# Recognizing an arginine-bearing helix of AlgF

An arginine on a helix of the Pseudomonas alginate biosynthesis protein AlgF is the landmark of this binding site. A 65-residue minibinder surrounds it with acidic side chains, lays nonpolar residues along the same helix, and reaches across to neighboring loops.

Target sequence: MDKNNNGSFTANLYVNGLPVVLNQQRLKLKLRDPRITRRVQLEAETGLADKRASRLITLADHEDDKPLLFTFTAQGDSYAITVSLRGIYDQARLVIEPGTHDLLVSTTERSEFFSISKMGVLRATLIDFETGPAYIDLATESNQIPLYKTVINGMSVFKNVDPNLTGHTAFNNKPVIFVMKIIDKLPLSA

Starting binder: SPYVTNTPAERREAFELMRQIRAKLAAEGENDGDTEEEDRQFVAFLLKFMSFEDLAAIFRKFLAQ

The two are predicted to dock like this:
Amino acid sequence: MDKNNNGSFTANLYVNGLPVVLNQQRLKLKLRDPRITRRVQLEAETGLADKRASRLITLADHEDDKPLLFTFTAQGDSYAITVSLRGIYDQARLVIEPGTHDLLVSTTERSEFFSISKMGVLRATLIDFETGPAYIDLATESNQIPLYKTVINGMSVFKNVDPNLTGHTAFNNKPVIFVMKIIDKLPLSA
Amino acid sequence: SPYVTNTPAERREAFELMRQIRAKLAAEGENDGDTEEEDRQFVAFLLKFMSFEDLAAIFRKFLAQ
């Protein structure tokens, strides 16, 4: 086995018990609830009409909502991360949006890679994970800035912005800790 | 760039449409708990990324129901 062939896998991600999901999923789920208020319906329909907002990675509203399936495709000890779901964003790539620094999906941009850190292991790979959930952070490979979480209009948004270097005092000043649950380990390429 | 430019007049009209929506919901007995400031922040955020034309079409459709 080549030491640099570290294996790809699929996983769900959680923050504080809430699944990490695509905002399109979250908004569509709201609209299927027959008890939805007219106010919440307006907000969800407006968010779905916003093609940018639909692509944001966010937290589900409830702990038992269906999690998003992420594919971590290994390239050495870093990962291209894509999402699996029904619809136009199936296989879309996790990226950082220029200008806003928001984590979202793109169907065209393929340039962003992430590294995983866990307790005691920097740049963790599949051999560093045992059965069961792992506590991790994710950092962009290009600049090693981990993801941080903020809340905008009641919605969680993940950002690649270090508040200690930029003076952003409204952010939580610590990197997000994700709980990662590995679902499948993928075969090594041919 | 993801940002959209809306004129000051368009921004004022969007906020006015939201005030009308707020009044309509109150008249219908909807108890959603949102403050006027929360509504203003919602519209202000939307106007960063949506054109007034698109936003107003959605709000006006809601008001007509």
């Amino acid at each position: 086995m080549d030491k640099n062939n570290n294996g790809s896998f699929t996983a769900n991600l959680y923050v504080n018990g809430l699944p990490v999901v695509l905002n399109q999923q979250r908004l569509k789920l709201k609209l299927r609830d027959p008890r939805i208020t007219r106010r919440v319906q307006l907000e969800a329909e407006t968010g779905l009409a916003d093609k940018r907002a639909s692509r944001l990675i966010t937290l589900a509203d409830h702990e038992d909502d269906k999690p998003l399936l992420f594919t971590f495709t290994a390239q050495g000890d870093s990962y291209a991360i894509t999402v699996s779901l029904r619809g136009i964003y199936d296989q879309a790539r996790l990226v950082i949006e220029p200008g806003t620094h928001d984590l979202l999906v793109s169907t065209t941009e393929r340039s962003e890679f992430f590294s995983i850190s866990k307790m005691g292991v920097l740049r963790a790979t599949l051999i560093d994970f045992e059965t069961g959930p792992a506590y991790i952070d994710l950092a962009t490979e290009s600049n090693q800035i981990p993801l941080y979480k903020t809340v905008i209009n009641g919605m969680s948004v993940f950002k690649n912005v270090d508040p200690n270097l930029t003076g952003h005092t409204a952010f939580n000043n610590k990197p997000v800790i994700f709980v990662m649950k590995i679902i499948d380990k993928l075969p090594l390429s041919a | 760039s993801p940002y959209v430019t809306n004129t000051p007049a368009e921004r004022r009209e969007a906020f006015e449409l939201m005030r009308q929506i707020r009044a309509k919901l109150a008249a219908e007995g909807e108890n959603d708990g949102d403050t006027e400031e929360e509504d203003r922040q919602f519209v202000a955020f939307l106007l960063k990324f949506m054109s007034f034309e698109d936003l107003a079409a959605i709000f006006r459709k809601f008001l007509a129901q």

All structures here are computed, and the effect of each replacement is inferred from a predicted interface rather than measured. Each mutant is made from, and compared with, the current lead, which at first is the starting binder.

## Along the target helix and its flank

The double mutant F49Y with F62V has greatly diminished predicted binding. In the lead, binder Phe49 on helix 2 rests against target Arg52 and Thr100, while binder Phe62 on helix 3 covers target Arg38 and Leu42. The mutant has no reliable placement on the target. Either the added hydroxyl or the lost ring could be responsible.

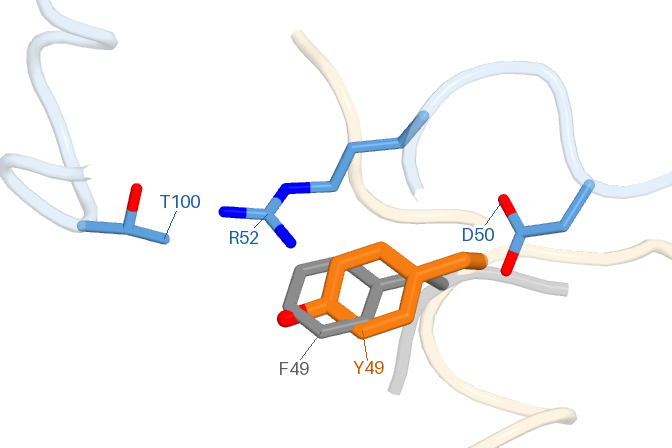
Binder F49Y beside target Asp50, Arg52 and Thr100, with the old side chain gray, the new one orange and target residues blue. Each close-up shows one of several predicted models, with close polar atoms joined by dashes; some don't hold up in repeat predictions, and the text doesn't count them.

Under Q41Y, the computed affinity hardly moves, and the lead is unchanged. Glutamine and tyrosine at this helix 2 position both merely graze target Asn153, so the ring apparently finds little surface to cover.

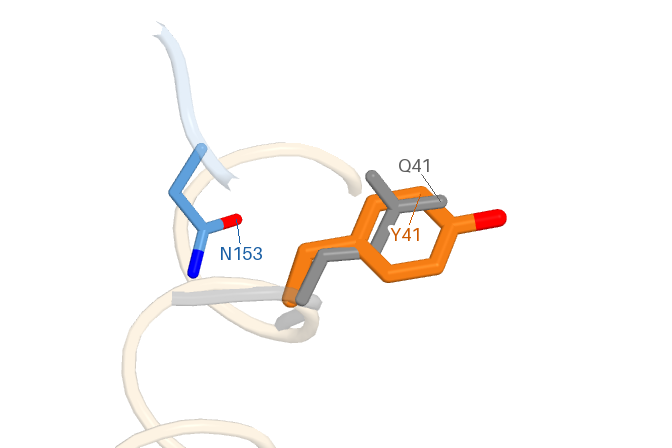
Binder Q41Y beside target Asn153.

In the modelled complex, the M50F mutant binds far less favorably than the current lead. Binder Met50, in the loop after helix 2, lies against target Asp50, and with phenylalanine the binding arrangement becomes uncertain. A rigid ring may fit poorly where a flexible chain can bend around a charged neighbor.

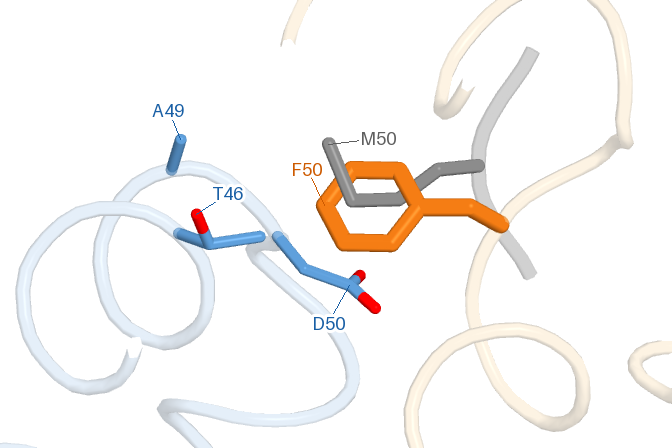
Binder M50F with target Thr46, Ala49 and Asp50.

According to the prediction, I58K makes the binder much worse at holding the target. Ile58 on binder helix 3 meets target Thr46 and Ala49, small residues that offer methyl groups for packing. The mutant cannot be placed with confidence, plausibly because lysine brings a charge to a surface suited to hydrocarbon.

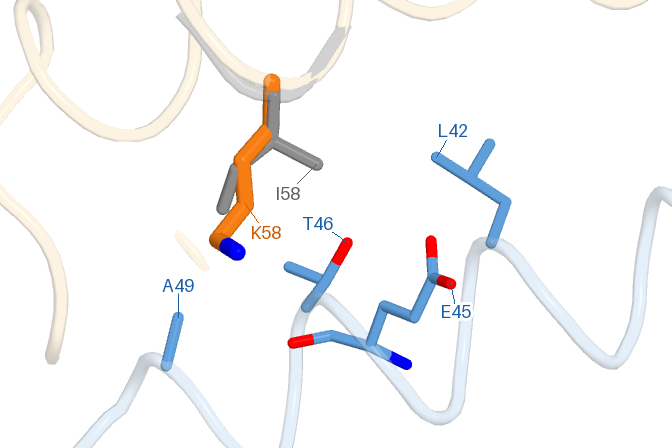
Binder I58K, overlaid on the lead's pose, with target Leu42, Glu45, Thr46 and Ala49.

## The binder's amino terminus and helix 3

Relative to the current lead, P2E sharply weakens the predicted association. Binder Pro2 sits against target Glu97, and no dependable complex emerges once it is replaced. Repulsion between the two glutamates is one possible cause, and loss of the proline ring is another.

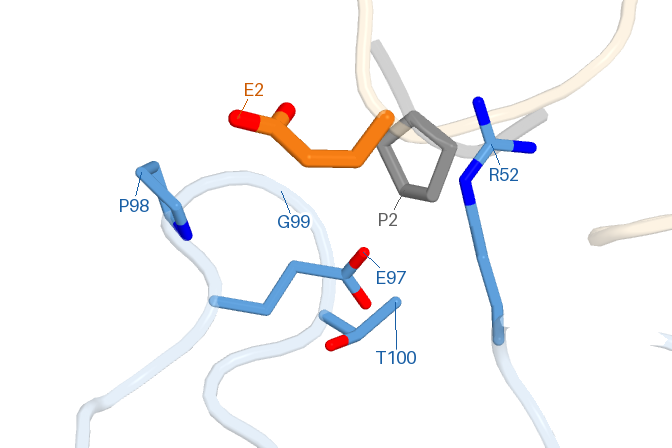
Binder P2E with target Arg52, Glu97, Pro98, Gly99 and Thr100.

Y3T and F62Q, placed together in the current lead, shift predicted binding very unfavorably. The pair removes aromatic rings from separate parts of the interface: binder Tyr3 from target Thr100, and binder Phe62 from target Arg38 and Leu42. The mutant's contacts are too uncertain to read. Both mutants lacking Phe62 fare badly, but each carries a second replacement that could explain the loss.

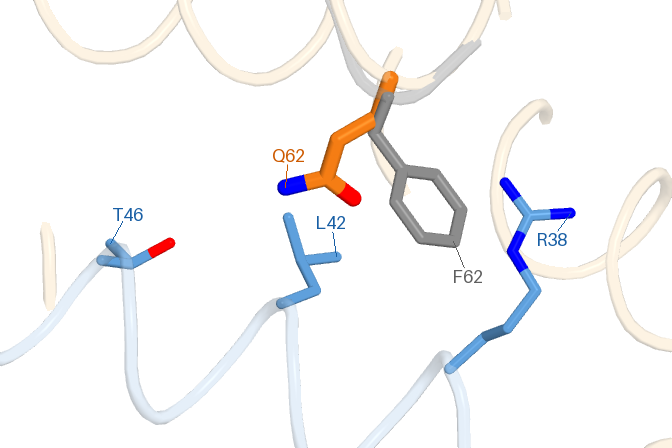
Binder F62Q, overlaid on the lead's pose, with target Arg38, Leu42 and Thr46.

Mutant Q65A preserves predicted binding and is not carried forward. The binder's last residue only brushes target Arg38 as either glutamine or alanine, which suggests that its side chain contributes little.

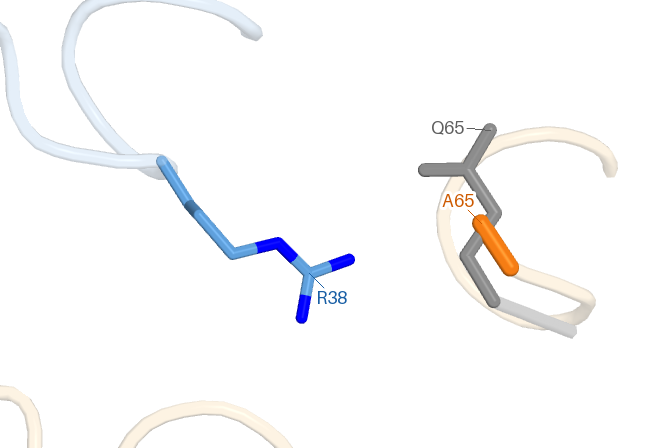
Binder Q65A beside target Arg38.

Under F59R, the expected affinity falls steeply. Binder Phe59 presses on target Leu42, as do binder Ile21 and Phe62, forming a hydrophobic cluster. The arginine mutant has no well-defined position on the target, consistent with the cost of pulling a charged group out of water into that cluster.

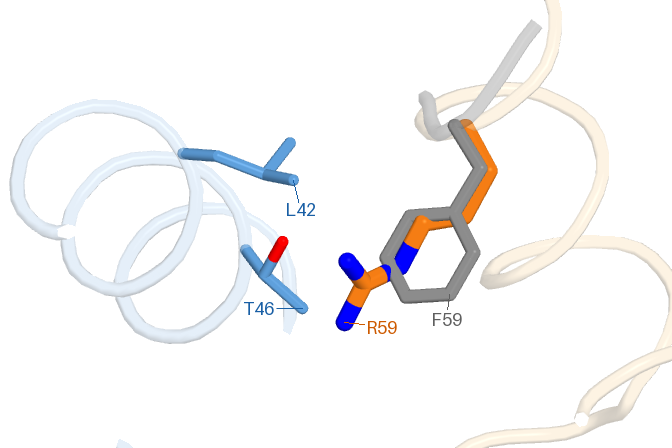
Binder F59R with target Leu42 and Thr46.

The P2G mutant is modelled to bind much less favorably than the current lead, which is still the starting binder. The ring that met target Glu97 is gone, and the complex is again uncertain. Because glycine is uncharged, repulsion cannot explain both results at binder position 2. Loss of proline's packing or backbone restraint is the likelier common cause.

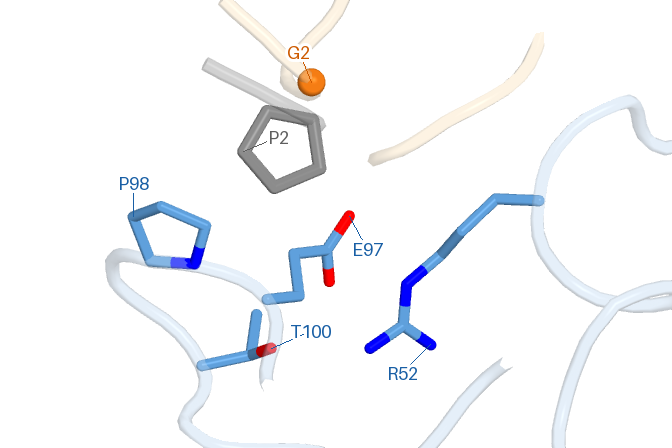
Binder P2G with target Arg52, Glu97, Pro98 and Thr100.

## Around target Arg39, Arg52 and Thr100

D34V is predicted to make the binder better at holding the target, and this mutant becomes the current lead. Binder Asp34, in the loop after helix 1, forms a salt bridge with target Arg39 but also lies near the negative charge of target Glu43. Valine keeps the packing against Arg39 and has neither charge interaction, while binder Glu30 stops packing against target Arg38. Relief of the repulsion seems to outweigh the lost salt bridge, so an ion pair should be judged together with its neighbors.

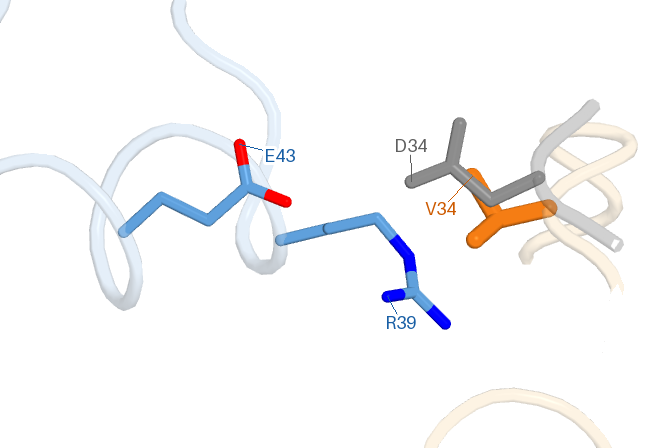
Binder D34V with target Arg39 and Glu43.

Relative to this lead, F45Y strengthens the computed association and is carried forward. Phe45 on binder helix 2 leans on target Ile152. Tyrosine retains that contact and adds a hydrogen bond to target Arg52, the probable source of the gain. The improvement comes even though binder Asp39 now lies near the like charge of target Glu43.

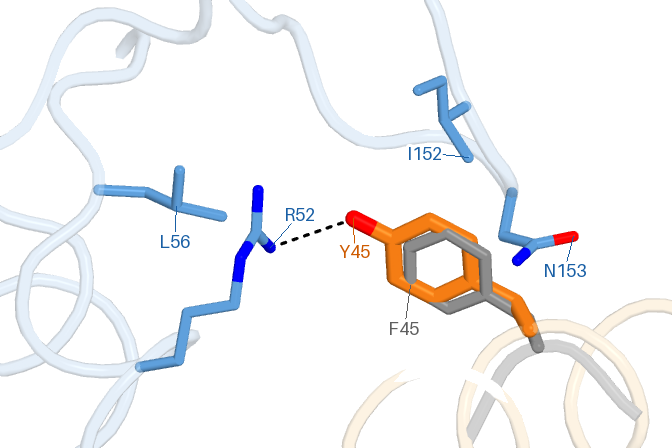
Binder F45Y with target Arg52, Leu56, Ile152 and Asn153.

Y3F, placed in the current lead, leaves predicted binding about where it was and is not retained. Binder Tyr3 contacts target Thr100, and phenylalanine covers both that residue and target Gly99. Binder Asp39 also loses its proximity to target Glu43. The hydroxyl at position 3 appears dispensable while the ring remains.

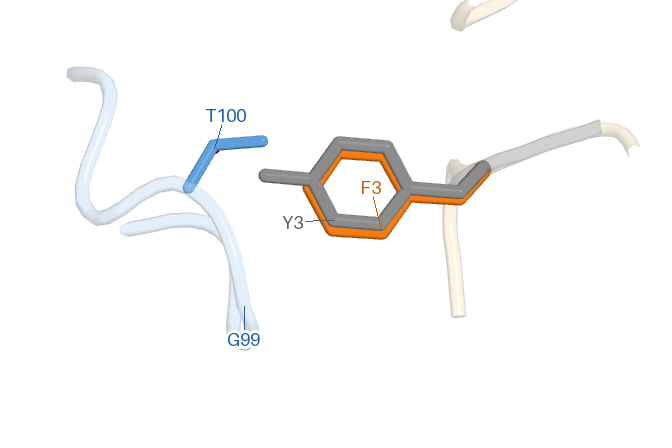
Binder Y3F with target Gly99 and Thr100.

## From target Arg38 to Asn153

The double mutant L25A with E28P shows diminished binding in the prediction. On the lead's helix 1, Leu25 lies against target Arg39, and Glu28 both packs and forms a salt bridge with target Arg38. Alanine scarcely reaches Arg38, and proline makes no lasting contact.

Nearby, binder Glu30 loses a hydrogen bond to the backbone of target Arg38, and binder Asp32 exchanges its packing against target Arg39 for a hydrogen bond to target Thr37. New contacts from binder Met18 to target Arg39 and Leu42 do not make up the difference. Lost packing and proline's tendency to disturb helices are both plausible causes.

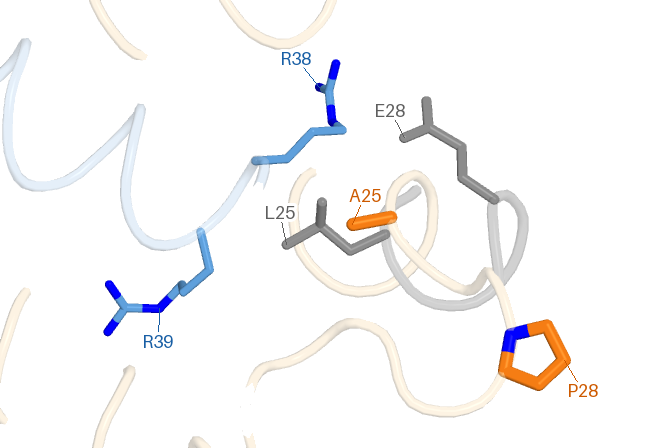
Binder L25A and E28P with target Arg38 and Arg39.

Under Q41R and F42W together, the predicted affinity moves upward, and both replacements enter the current lead. Binder Phe42 contacts target Glu43, whereas the larger tryptophan spans target Leu42, Glu43, Thr46 and Asn153, bridging the helix and a loop. Binder Arg41, like the glutamine before it, only skims Asn153, and binder Glu28 gives up its packing against target Arg38. The contacts point toward tryptophan, but neither replacement is tested alone, so the gain belongs to the pair.

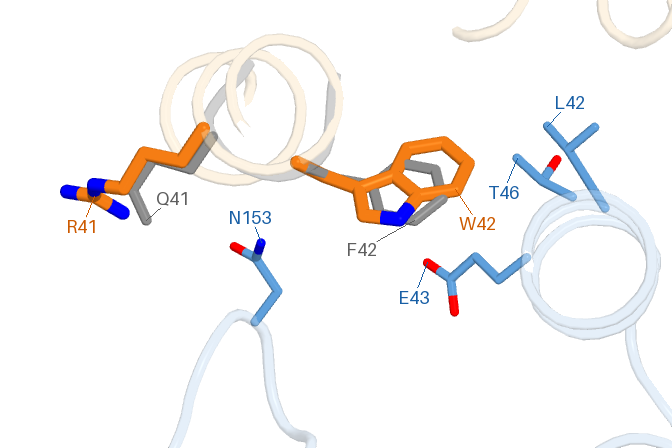
Binder F42W and Q41R with target Leu42, Glu43, Thr46 and Asn153.

## The binder's loops and adjoining helices

In the modelled complex, the mutant combining Y3V and D32Y binds far less favorably than the current lead. Binder Tyr3 covers target Gly99 and Thr100 in this lead, but valine keeps no steady hold on the target. Tyrosine at binder position 32 still lies against target Arg39 but lacks aspartate's salt bridge, and a new contact between binder Trp42 and that arginine does not compensate. Since phenylalanine is tolerated at position 3, the missing ring is a reasonable suspect, although D32Y may contribute too.

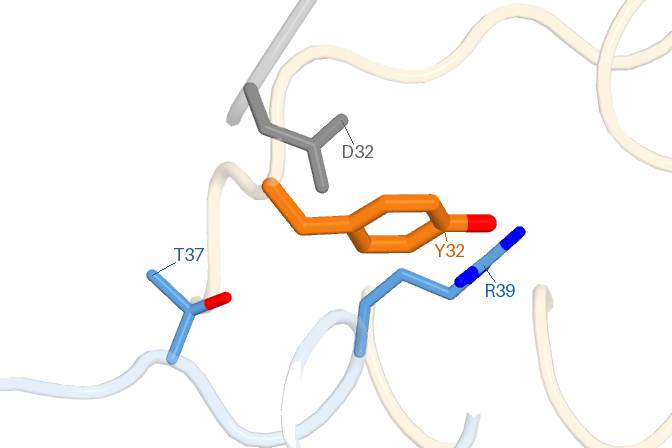
Binder D32Y with target Thr37 and Arg39.

According to the prediction, M50R makes the binder no better or worse at holding the target, so methionine stays. Binder Met50 here touches target Thr46 and Asp50. Arginine keeps the Asp50 contact and donates a hydrogen bond to the Thr46 backbone, while binder Glu28 regains its packing against target Arg38. Set beside M50F, this suggests that a long, flexible shape matters more than charge at this position.

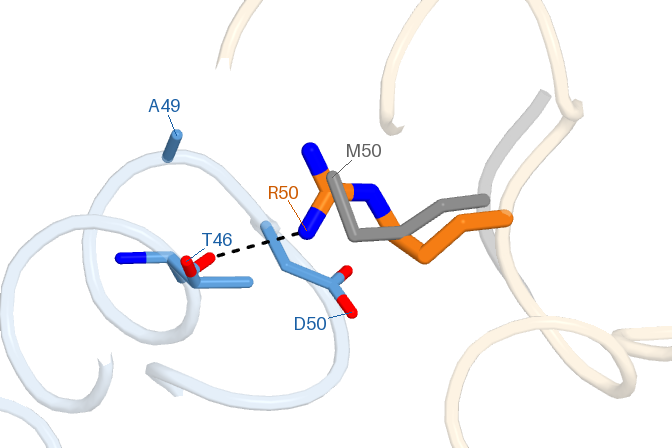
Binder M50R with target Thr46, Ala49 and Asp50.

Relative to the current lead, E30S does not appreciably alter the computed association and is set aside. Binder Glu30 makes hydrogen bonds to the backbone of target Arg38 and Arg39, residues that the shorter serine hardly reaches. Binder Asp32 also loses its salt bridge. In exchange, binder Asn31 forms hydrogen bonds to target Arg39 and binder Leu25 meets target Arg38, so the region seems able to trade one set of contacts for another.

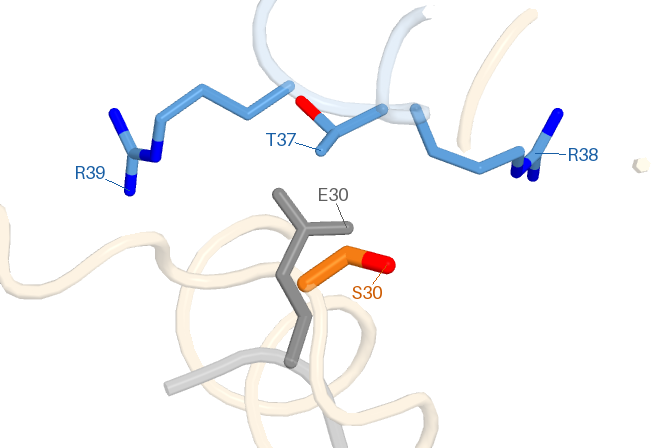
Binder E30S with target Thr37, Arg38 and Arg39.

E28G and L46M together leave predicted binding essentially where it was, and neither is kept. Glycine abolishes the salt bridge from binder Glu28 to target Arg38. On binder helix 2, Leu46 contacts target Thr46, and methionine extends that contact to target Asp50.

Elsewhere, binder Asp32 loses its salt bridge and settles against target Thr37, binder Met18 and Trp42 reach target Arg39, and Trp42 leaves target Asn153. The two replacements may each be neutral, or their effects may cancel.

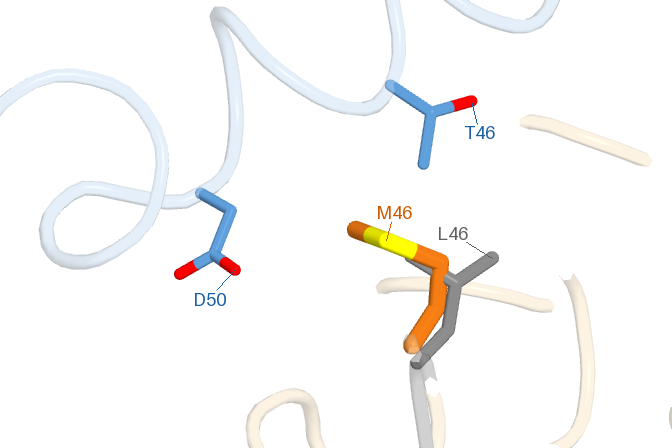
Binder L46M with target Thr46 and Asp50.

## The whole interface

The best design of the series carries D34V, Q41R, F42W and F45Y. Its interface is confidently modelled, and its predicted binding is far better than that of the starting binder.

Final binder: SPYVTNTPAERREAFELMRQIRAKLAAEGENDGVTEEEDRRWVAYLLKFMSFEDLAAIFRKFLAQ

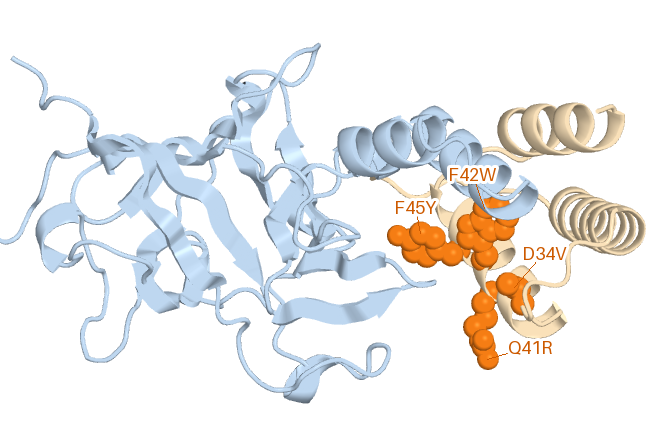
The final complex, with the target pale blue, the binder pale orange and side chains that differ from the start as orange spheres.

The predictions favor a binder that covers the AlgF helix with nonpolar side chains: binder Ile21, Phe59 and Phe62 around target Leu42, and leucine or perhaps methionine at binder position 46 over target Thr46. Binder Trp42, tested together with Arg41, broadens this cover, and binder Tyr45 combines packing against target Ile152 with a hydrogen bond to target Arg52. Facing target Glu97 to Thr100, the favored binder residues are proline at position 2 and probably an aromatic ring at position 3, with Phe49 retained alongside.

Around target Arg38 and Arg39, the best design keeps binder Leu25 and salt bridges from binder Glu28, Asp32 and Asp39, although the first two bridges can be traded for other contacts. At binder position 34, near target Glu43, valine is preferred to aspartate. The predictions disfavor positive charge at binder positions 58 and 59, a rigid ring in place of a flexible chain at 50, and a shortened side chain at 25 combined with proline at 28.